# Designing an antibody against a Cro/Cl family transcriptional regulator

The target is a Cro/Cl family transcriptional regulator from Enterobacterales; the sequence used may be only one domain of it. Proteins of this family typically bind DNA.

Target sequence: MASMTLKEYVDKHGQVRTGVALGVTQIAISKALHSGRTIHISVDDNGTVSAYEIKQFPAKKNARNPCHV

The binder is an antibody Fv, one heavy and one light variable domain. Residues are counted straight along each chain, not by an antibody numbering scheme.

Starting design: VH: EVQLVESGGGLVQPGGSLRLSCVASGLTVGNYQMSWVRQAPGKGLEWVSAIKARTGNAYYSDSVKGRFTISRDSSMNTLYLQMDSLRVEDTAVYFCARYGFVTEPDDLLPIWYLEYWGQGTLVTVSS VL: QSVVTQPPSVSAAPGQKVTISCSGGSFDIGDYGVSWYQQLPGTAPKLLIYDFDKRASGIPDRFSGSKSGTSATLDITGLQTGDEADYYCGTDPDFVGSWVFGGGTKLTVL

Modelled complex:
Amino acid sequence: MASMTLKEYVDKHGQVRTGVALGVTQIAISKALHSGRTIHISVDDNGTVSAYEIKQFPAKKNARNPCHV
Amino acid sequence: EVQLVESGGGLVQPGGSLRLSCVASGLTVGNYQMSWVRQAPGKGLEWVSAIKARTGNAYYSDSVKGRFTISRDSSMNTLYLQMDSLRVEDTAVYFCARYGFVTEPDDLLPIWYLEYWGQGTLVTVSS
Amino acid sequence: QSVVTQPPSVSAAPGQKVTISCSGGSFDIGDYGVSWYQQLPGTAPKLLIYDFDKRASGIPDRFSGSKSGTSATLDITGLQTGDEADYYCGTDPDFVGSWVFGGGTKLTVL
Repeated sequence: MASMTLKEYVDKHGQVRTGVALGVTQIAISKALHSGRTIHISVDDNGTVSAYEIKQFPAKKNARNPCHV
Repeated sequence: EVQLVESGGGLVQPGGSLRLSCVASGLTVGNYQMSWVRQAPGKGLEWVSAIKARTGNAYYSDSVKGRFTISRDSSMNTLYLQMDSLRVEDTAVYFCARYGFVTEPDDLLPIWYLEYWGQGTLVTVSS
Repeated sequence: QSVVTQPPSVSAAPGQKVTISCSGGSFDIGDYGVSWYQQLPGTAPKLLIYDFDKRASGIPDRFSGSKSGTSATLDITGLQTGDEADYYCGTDPDFVGSWVFGGGTKLTVL
């Protein structure tokens, strides 16, 4: 399944259309763009546009704050 | 074979309500974007409403927004259109349709079209 | 539908060709795909063409579509009396939430 980042998708289609595609408001798209999260867009076998977050595993924040190695 | 069969049409007075049903076979209603399209006697096609696959987000034309509600029931494999506050100008044959789509990997924008159609059910709003 | 324009009627003799246009004026319907529908008298619409030029299953190749600048066209060659119908174009200018049809074109085969 092909995908792209939320930023790439918004650059191609705009915040309003991206919001319509994902079923959220333009404001939600703007907040997500400025969140620093790694968000990707994909289209499934039924034409549903969806977003998912890629998080580092294990989480860097947890690894940075272990019991003081 | 995909079949869509509409029912629930009839004669209703202005201000009244009616619920249309579209029973599907050969597809699972919740897995597809679905639509209601209407056609007033002697007039062209007018898109009324759509419901997205999976999410169930609903979309409406400005002419029906606030008065009509699209929904679905997976257990009955049925799409619904609840029509409230009916007006004379809502008189039409109402068709149920299922979207098909194509997409390109480099822009991920589904290009939609209305692939399968039912035969319609007539709604007449008259005093 | 006010944003999508088709000629109200076209006509030609059997065996001839007609072309039906679909345009959005200042709106470029070509960005989001155009589909074409045939409605025979007293029947439901049937998909002919999707994504400008792709024929639906079972549609003969004398029906063809194309993109022309900021508009779309449907060509019908080898006209038959059974082609007498109303023809509609459709598009999704806002991607999901505002599907529109053209006003329709009545084809008469003389």

The site combines helix residues (Y9, K12, H13, R17, V20, A21), strand residues (I41 to D44, G47 to V49) and the loop residues A2 to M4, D45 and N46. It therefore offers greasy patches beside positive charge at K12 and R17. In the starting design, the long heavy CDR-H3 lay across much of this surface, while the light chain sat near R17 and V20.

Every structure and every verdict on binding here was computed; nothing was measured at the bench. Each round applied its edits to the incumbent, the best design so far.

## Round 1: light D92A and light P93Y

These neighbors sit in CDR-L3, and neither had a steady contact with the target. The edits removed a negative charge and brought in a bulky aromatic ring. Predicted affinity fell, so the incumbent stayed. The model no longer settled on a reliable docked arrangement, leaving no contacts to explain the drop. Crowding by the larger Y93 is possible, but the edits were not separated.

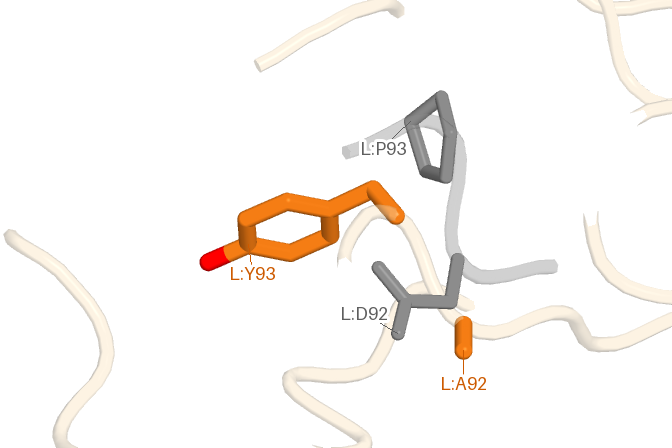
Light D92A and P93Y, with the old side chains gray and the new ones orange; target residues would be blue, but none is close enough to be drawn. In every panel, a dashed line is a polar contact in that particular model; the text counts only contacts that most of the models share.

## Round 2: heavy N31D and heavy R54N

N31, in CDR-H1, made a hydrogen bond to target N46 through its backbone. R54, in CDR-H2, only grazed target D44. The pair left predicted affinity about level, and the incumbent was kept. D31 now just brushed N46, and N54 brushed T48, while heavy D107 gained a contact with K12. That gain may have offset the weaker hold on N46.

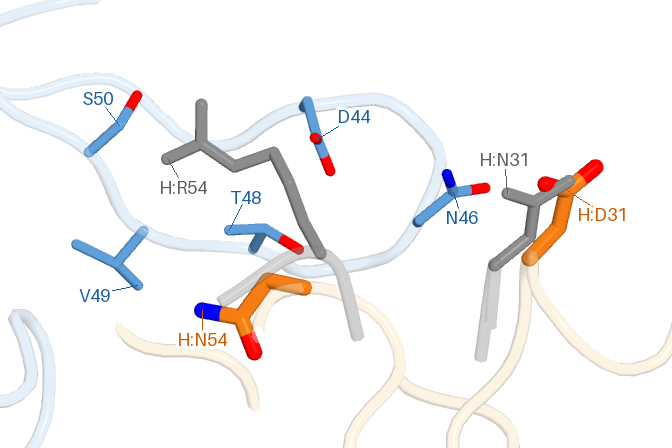
Heavy N31D and R54N, shown with target D44, N46, T48, V49 and S50.

## Round 3: heavy N31D and heavy N57T

N31D returned, this time beside N57T, a CDR-H2 edit at a residue without steady target contact. Predicted affinity again held roughly steady, and the incumbent remained. D31 lost the backbone bond to N46 as before, and T57 stayed clear of the target. The bond's loss was apparently affordable in this setting.

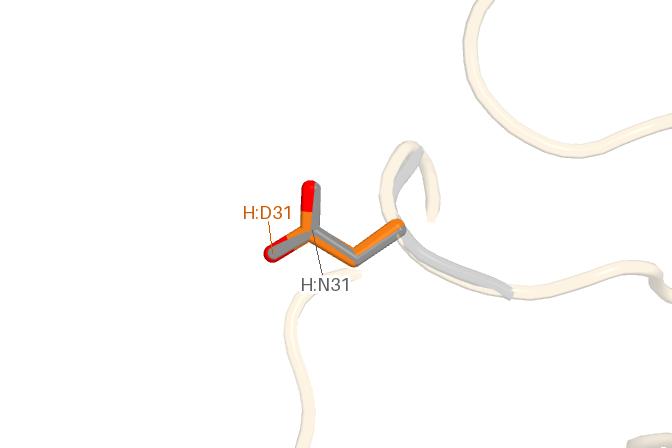
Heavy N31D, with the old binder laid onto the new pose; no target residue is close enough to be drawn.

## Round 4: heavy F101M and heavy W112Y

Both edits fell in CDR-H3. F101 lay against target D45, N46 and G47, and W112 also rested on G47. The change lowered predicted affinity, and the incumbent stood. No dependable docked arrangement emerged. Trading one aromatic ring for a flexible chain and another for a smaller ring may have weakened cover over this turn, though the shares of the two edits are unknown.

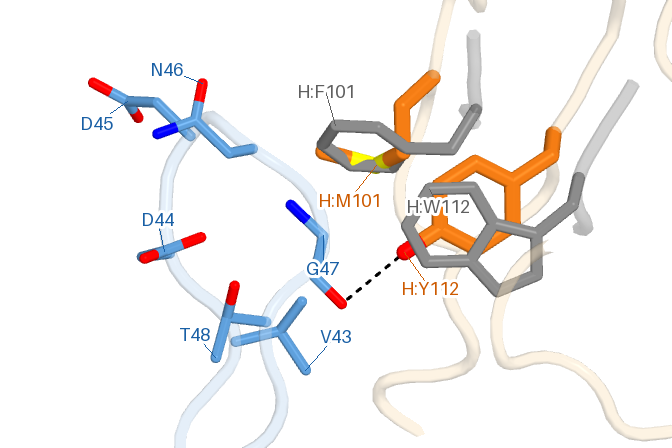
Heavy F101M and W112Y near target V43, D44, D45, N46, G47 and T48.

## Round 5: heavy Y59I and heavy P105I

Y59, in CDR-H2, had no steady target contact; P105, in CDR-H3, skimmed A2 and M4. Predicted affinity was essentially unchanged, so the incumbent carried on. I59 stayed off the target and I105 touched A2 only lightly. Elsewhere, heavy D107 formed a salt bridge with K12 but gave up its packing on H13, and heavy T103 reached V43. An added salt bridge did not by itself guarantee a predicted gain.

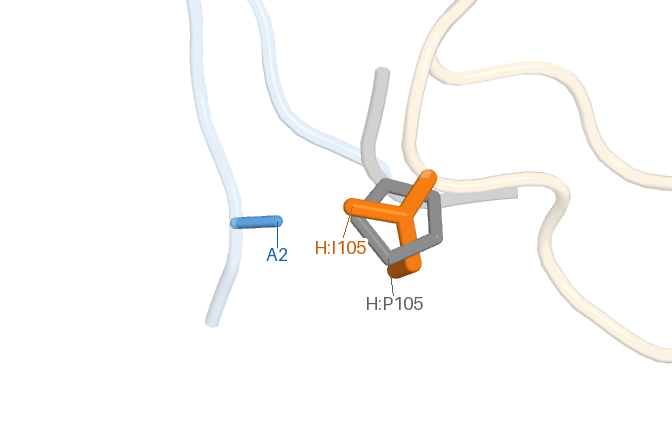
Heavy P105I beside target A2.

## Round 6: heavy R54E and heavy L108I

R54 still grazed target D44. L108, in CDR-H3, nestled among A2, S3, M4 and Y9, and its backbone bonded to Y9. The edits reversed the charge at 54 and changed the shape of the greasy side chain at 108. Predicted affinity dropped, and the incumbent was retained. The docked arrangement became unreliable. A negative E54 near negative D44 could be unfavorable, but L108I may have contributed too.

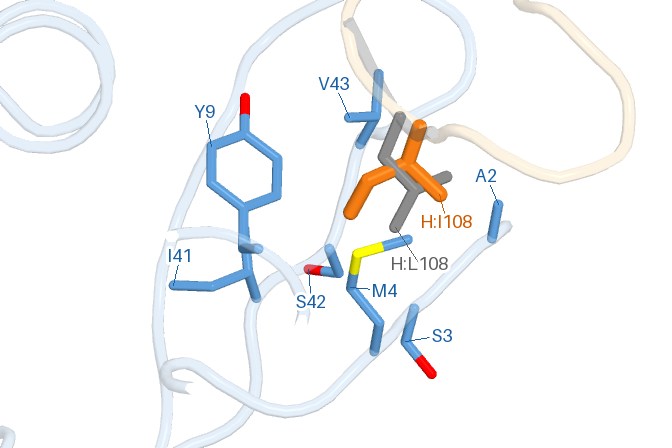
Heavy L108I with target A2, S3, M4, Y9, I41, S42 and V43.

## Round 7: heavy N31S and heavy L108F

N31 supplied its backbone bond to N46, and L108 its packing around A2 and Y9. S31 would be smaller, F108 larger and aromatic. The model expected weaker binding, so the incumbent held its place. Again no trustworthy pose was found. F108 may be too bulky for the space L108 filled, although N31S was not tested apart from it.

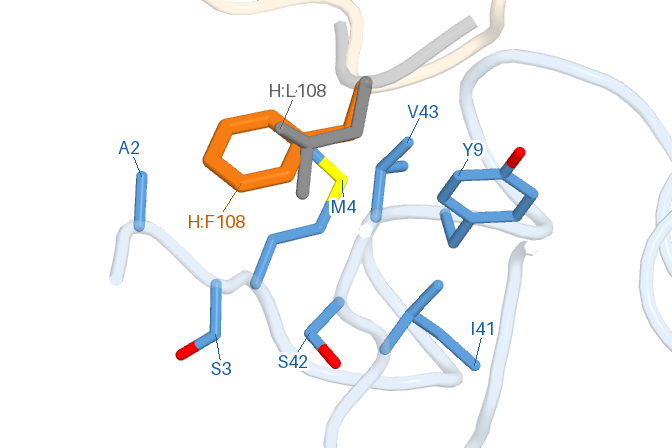
Heavy L108F with target A2, S3, M4, Y9, I41, S42 and V43.

## Round 8: heavy L109I and light F95M

Heavy L109, in CDR-H3, packed on target H13; light F95, in CDR-L3, packed on R17. Predicted affinity rose, and the double variant became the incumbent. I109 kept its place against H13, while M95 spread over Y9, H13, R17 and A21. Heavy D107 also gained a salt bridge with K12, though it lost packing on H13, and heavy D106 lost its backbone bond to K12. M95's long, flexible, greasy side chain probably suited this mixed surface, but I109 may share the credit.

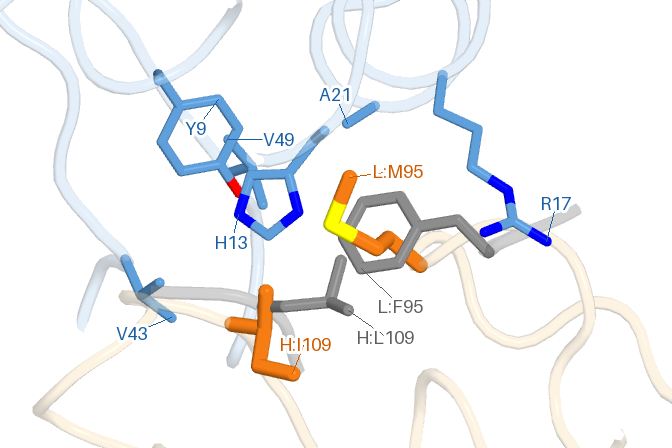
Light F95M and heavy L109I among target Y9, H13, R17, A21, V43 and V49.

## Round 9: heavy R54K and heavy T103V

In the new incumbent, R54 brushed target N46 and T103, in CDR-H3, packed on V43. One edit kept the positive charge; the other replaced a polar side chain with a greasy one of similar size. Predicted affinity improved again, and this pair was carried forward. K54 now packed on N46, and V103 remained on V43. A greasier partner for V43 is a sensible explanation, with K54 a possible contributor.

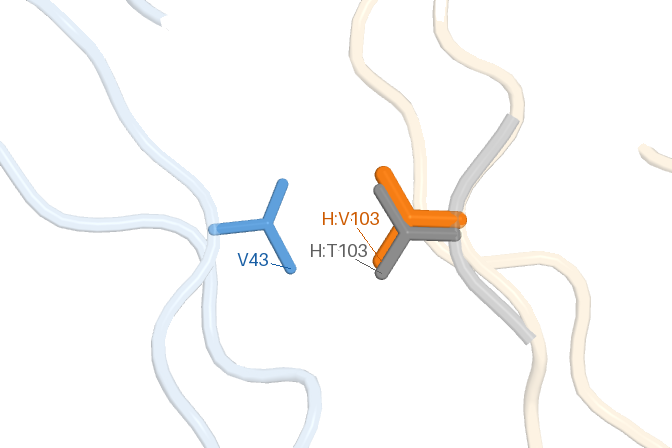
Heavy T103V facing target V43.

## Round 10: heavy F101Y and light F27M

F101 packed on target N46 and G47. Light F27, in CDR-L1, had no steady target contact. The prediction was for weaker binding, and the incumbent stayed put. Y101 kept both packing contacts and even added a side-chain hydrogen bond to the backbone of D45; M27 remained away from the target. The listed contacts therefore do not explain the fall. The cost of burying a polar hydroxyl is one possibility, and F27M another.

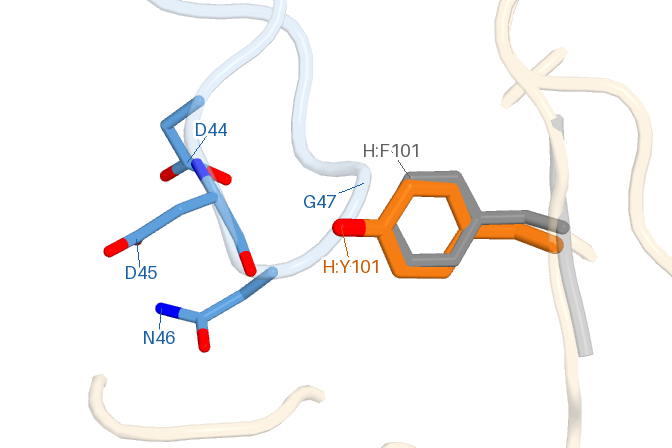
Heavy F101Y with target D44, D45, N46 and G47.

## Round 11: heavy F101G and heavy I109P

F101 covered N46 and G47, and I109 rested on H13. G101 would have no side chain, while P109 would put a rigid ring in the loop. Predicted affinity fell sharply, and the incumbent was untouched. No dependable pose remained. Losing the aromatic ring and altering the loop's flexibility could both have hurt.

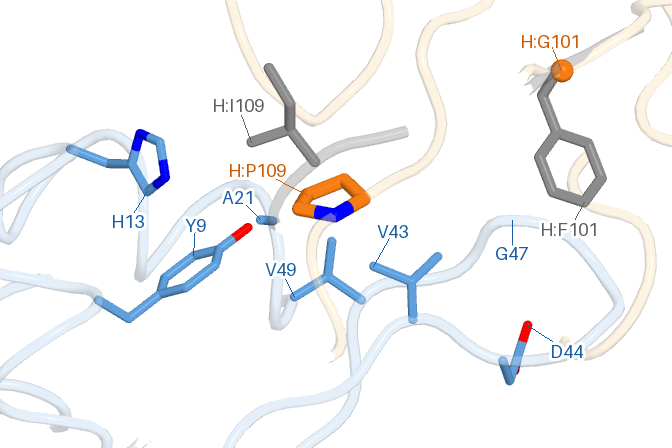
Heavy F101G and I109P, laid onto the earlier design's pose, with target Y9, H13, A21, V43, D44, G47 and V49.

## Round 12: heavy K54T and heavy V103M

K54 packed on target N46, and V103 on V43. T54 would be shorter and uncharged, M103 longer and more flexible. A large drop in predicted affinity followed, leaving the incumbent in place. Yet T54 formed a hydrogen bond with N46, and M103 still packed on V43. These contacts do not account for the size of the loss.

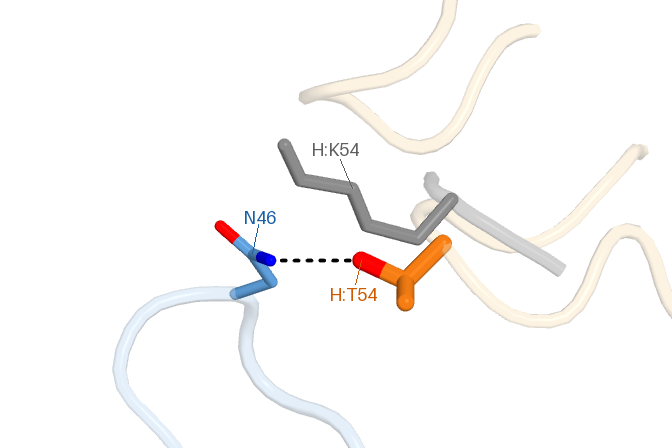
Heavy K54T beside target N46.

## Round 13: light Y32F and light M95P

Light Y32, in CDR-L1, both packed on and hydrogen-bonded to target R17. M95 covered Y9, H13, R17 and A21. The edits took away a hydroxyl and a long side chain, and predicted affinity declined; the incumbent was kept. F32 still packed on R17 without the hydrogen bond, and P95 touched only V20. The heavy D107 salt bridge with K12 also vanished, despite new heavy backbone bonds to N46 and K12. Reduced cover from the shorter P95 is a likely factor, alongside the lost hydroxyl.

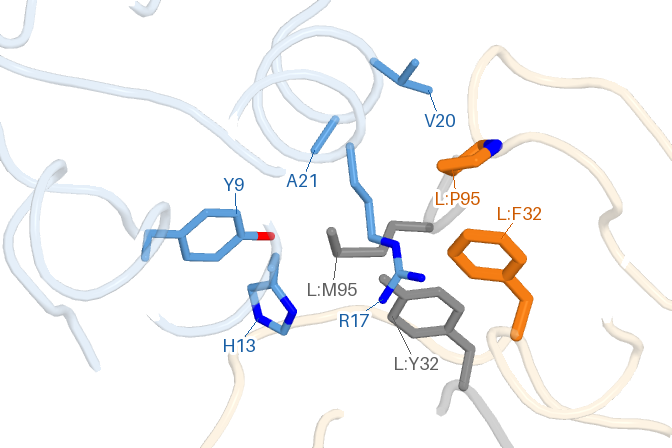
Light Y32F and M95P with target Y9, H13, R17, V20 and A21.

## Round 14: heavy A53V and heavy F101N

A53, in CDR-H2, packed on target N46, while F101 packed on N46 and G47. V53 would be bulkier, and N101 smaller and polar. Predicted affinity fell by a wide margin, so the incumbent remained. V53 lost its steady contact, N101 kept only N46, and neighboring K54 let go of N46 as well. A small polar side chain probably covers this turn less well than F101 did, but A53V may also have disturbed it.

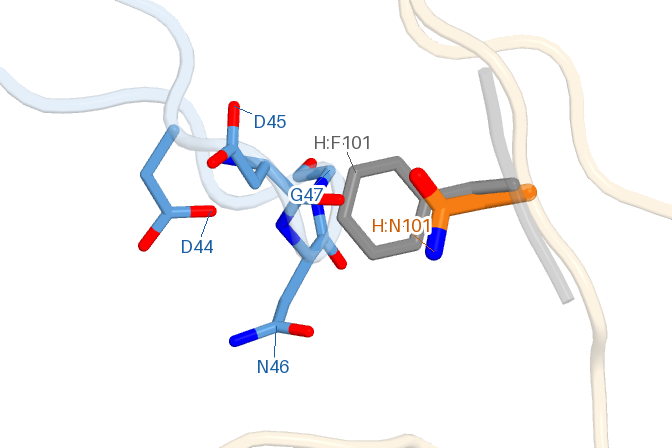
Heavy F101N with target D44, D45, N46 and G47.

## Round 15: heavy K52Q and heavy D106E

K52, in CDR-H2, skimmed target T48; D106, in CDR-H3, skimmed M4 and K12. Q52 would drop a positive charge, whereas E106 would keep a negative one on a longer side chain. Predicted affinity climbed, and the pair became the incumbent. Both new residues made the same light touches as the old ones, so direct contacts offer no clear reason for the gain.

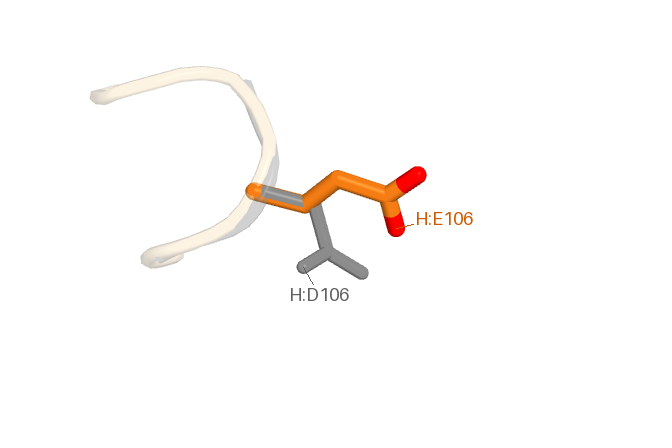
Heavy D106E; no target residue is close enough to be drawn.

## Round 16: heavy P105E and heavy L108V

P105 had no steady target contact in this incumbent. L108 still packed on A2, S3, M4 and Y9, with its backbone bonded to Y9. The result was a near tie in predicted affinity, and the incumbent stayed. V108 preserved all of those contacts and added S42, E105 packed on A2, and I109 lost H13. V108's greasy character probably let it stand in for L108.

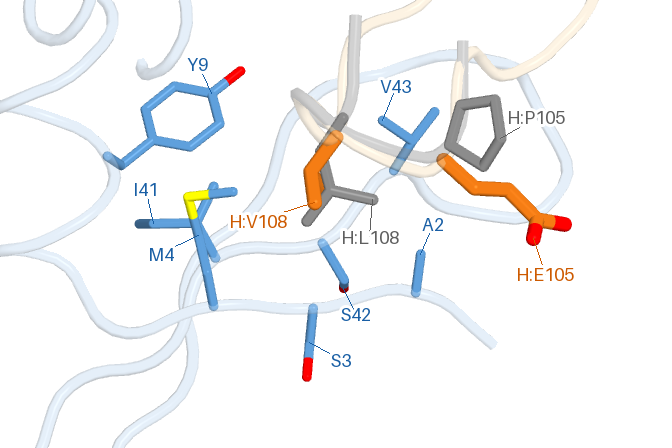
Heavy P105E and L108V with target A2, S3, M4, Y9, I41, S42 and V43.

## Round 17: heavy F101M and heavy L108W

F101 lay over D45, N46 and G47; L108 filled its greasy site near A2 and Y9. M101 would remove an aromatic ring, and W108 would introduce a much larger one. Predicted affinity plunged, and the incumbent survived. The model gave no dependable pose. W108's bulk may have been hard to fit, with the loss of F101 a second possible cause.

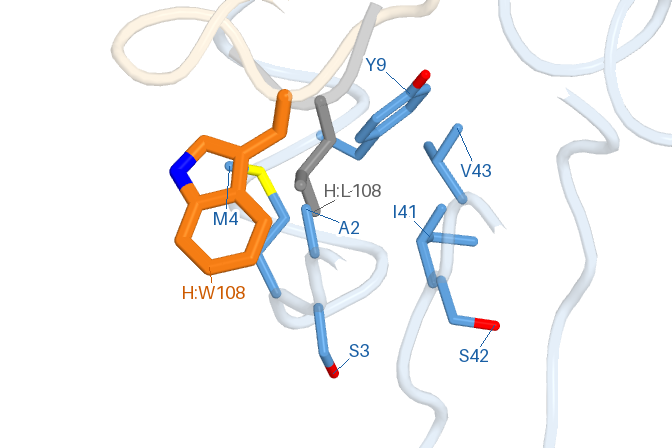
Heavy L108W with target A2, S3, M4, Y9, I41, S42 and V43.

## Round 18: heavy N31I and heavy L108E

N31 held N46 through its backbone, and L108 packed on A2, S3, M4 and Y9. I31 would be greasy, E108 negatively charged. Predicted affinity fell steeply, and the incumbent was retained. I31 kept the backbone bond. E108 kept its own to Y9 and gained a side-chain bond to the backbone of V43, but lost packing on M4 and Y9. Light Y32 turned to H13, while heavy D107 lost its backbone bond there. Placing a charge in a greasy setting was probably costly.

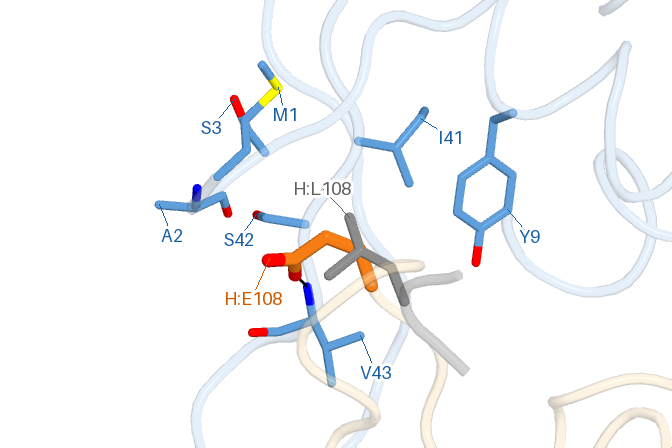
Heavy L108E with target M1, A2, S3, Y9, I41, S42 and V43.

## The final design

The best design overall was the incumbent set in round 15. It carries heavy K52Q, R54K, T103V, D106E and L109I, plus light F95M, and its predicted affinity is far higher than that of the start.

Final design: VH: EVQLVESGGGLVQPGGSLRLSCVASGLTVGNYQMSWVRQAPGKGLEWVSAIQAKTGNAYYSDSVKGRFTISRDSSMNTLYLQMDSLRVEDTAVYFCARYGFVVEPEDLIPIWYLEYWGQGTLVTVSS VL: QSVVTQPPSVSAAPGQKVTISCSGGSFDIGDYGVSWYQQLPGTAPKLLIYDFDKRASGIPDRFSGSKSGTSATLDITGLQTGDEADYYCGTDPDMVGSWVFGGGTKLTVL

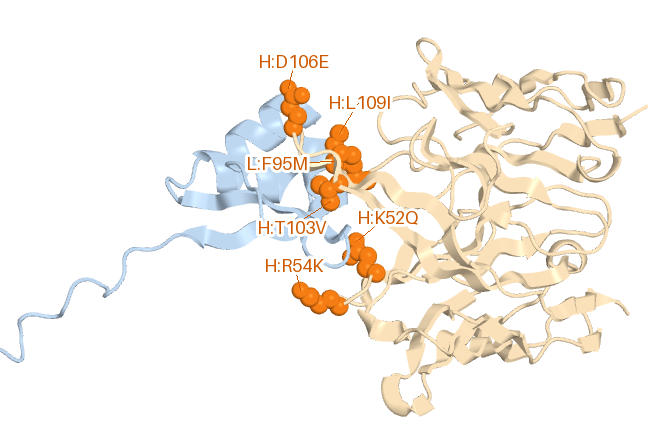
The whole final complex, with the target pale blue, the binder pale orange, and the side chains that differ from the start shown as orange spheres.

## What this target wants from a binder

The predictions favor a heavy CDR-H3 that supplies most of the grip. At 108, they favor a mid-sized greasy side chain against A2, S3, M4 and Y9: L served throughout and V matched it, while rounds with I, F, W or E lost ground, always with a second edit present. At 101, F over D45, N46 and G47 is the safest choice; M, Y, G and N all appeared in losing pairs. V103 suits V43, and I109 suits H13. D107, never edited, places negative charge by K12, though that salt bridge alone did not ensure a gain.

On the light chain, M95 offers broad, flexible cover over Y9, H13, R17 and A21, while Y32 and D31 engage R17. Around heavy 54, a positive side chain near D44 and N46 looks preferable to a negative one, and K is the best-supported choice. Heavy 31 tolerated D, and heavy 105 accepted I or E, so these positions seem more forgiving.

The main things to avoid are charge or excess bulk at heavy 108, loss of the ring at heavy 101, and proline at heavy 109 or light 95. Because edits came in pairs, these remain leanings, and single edits would be the clearest way to test them.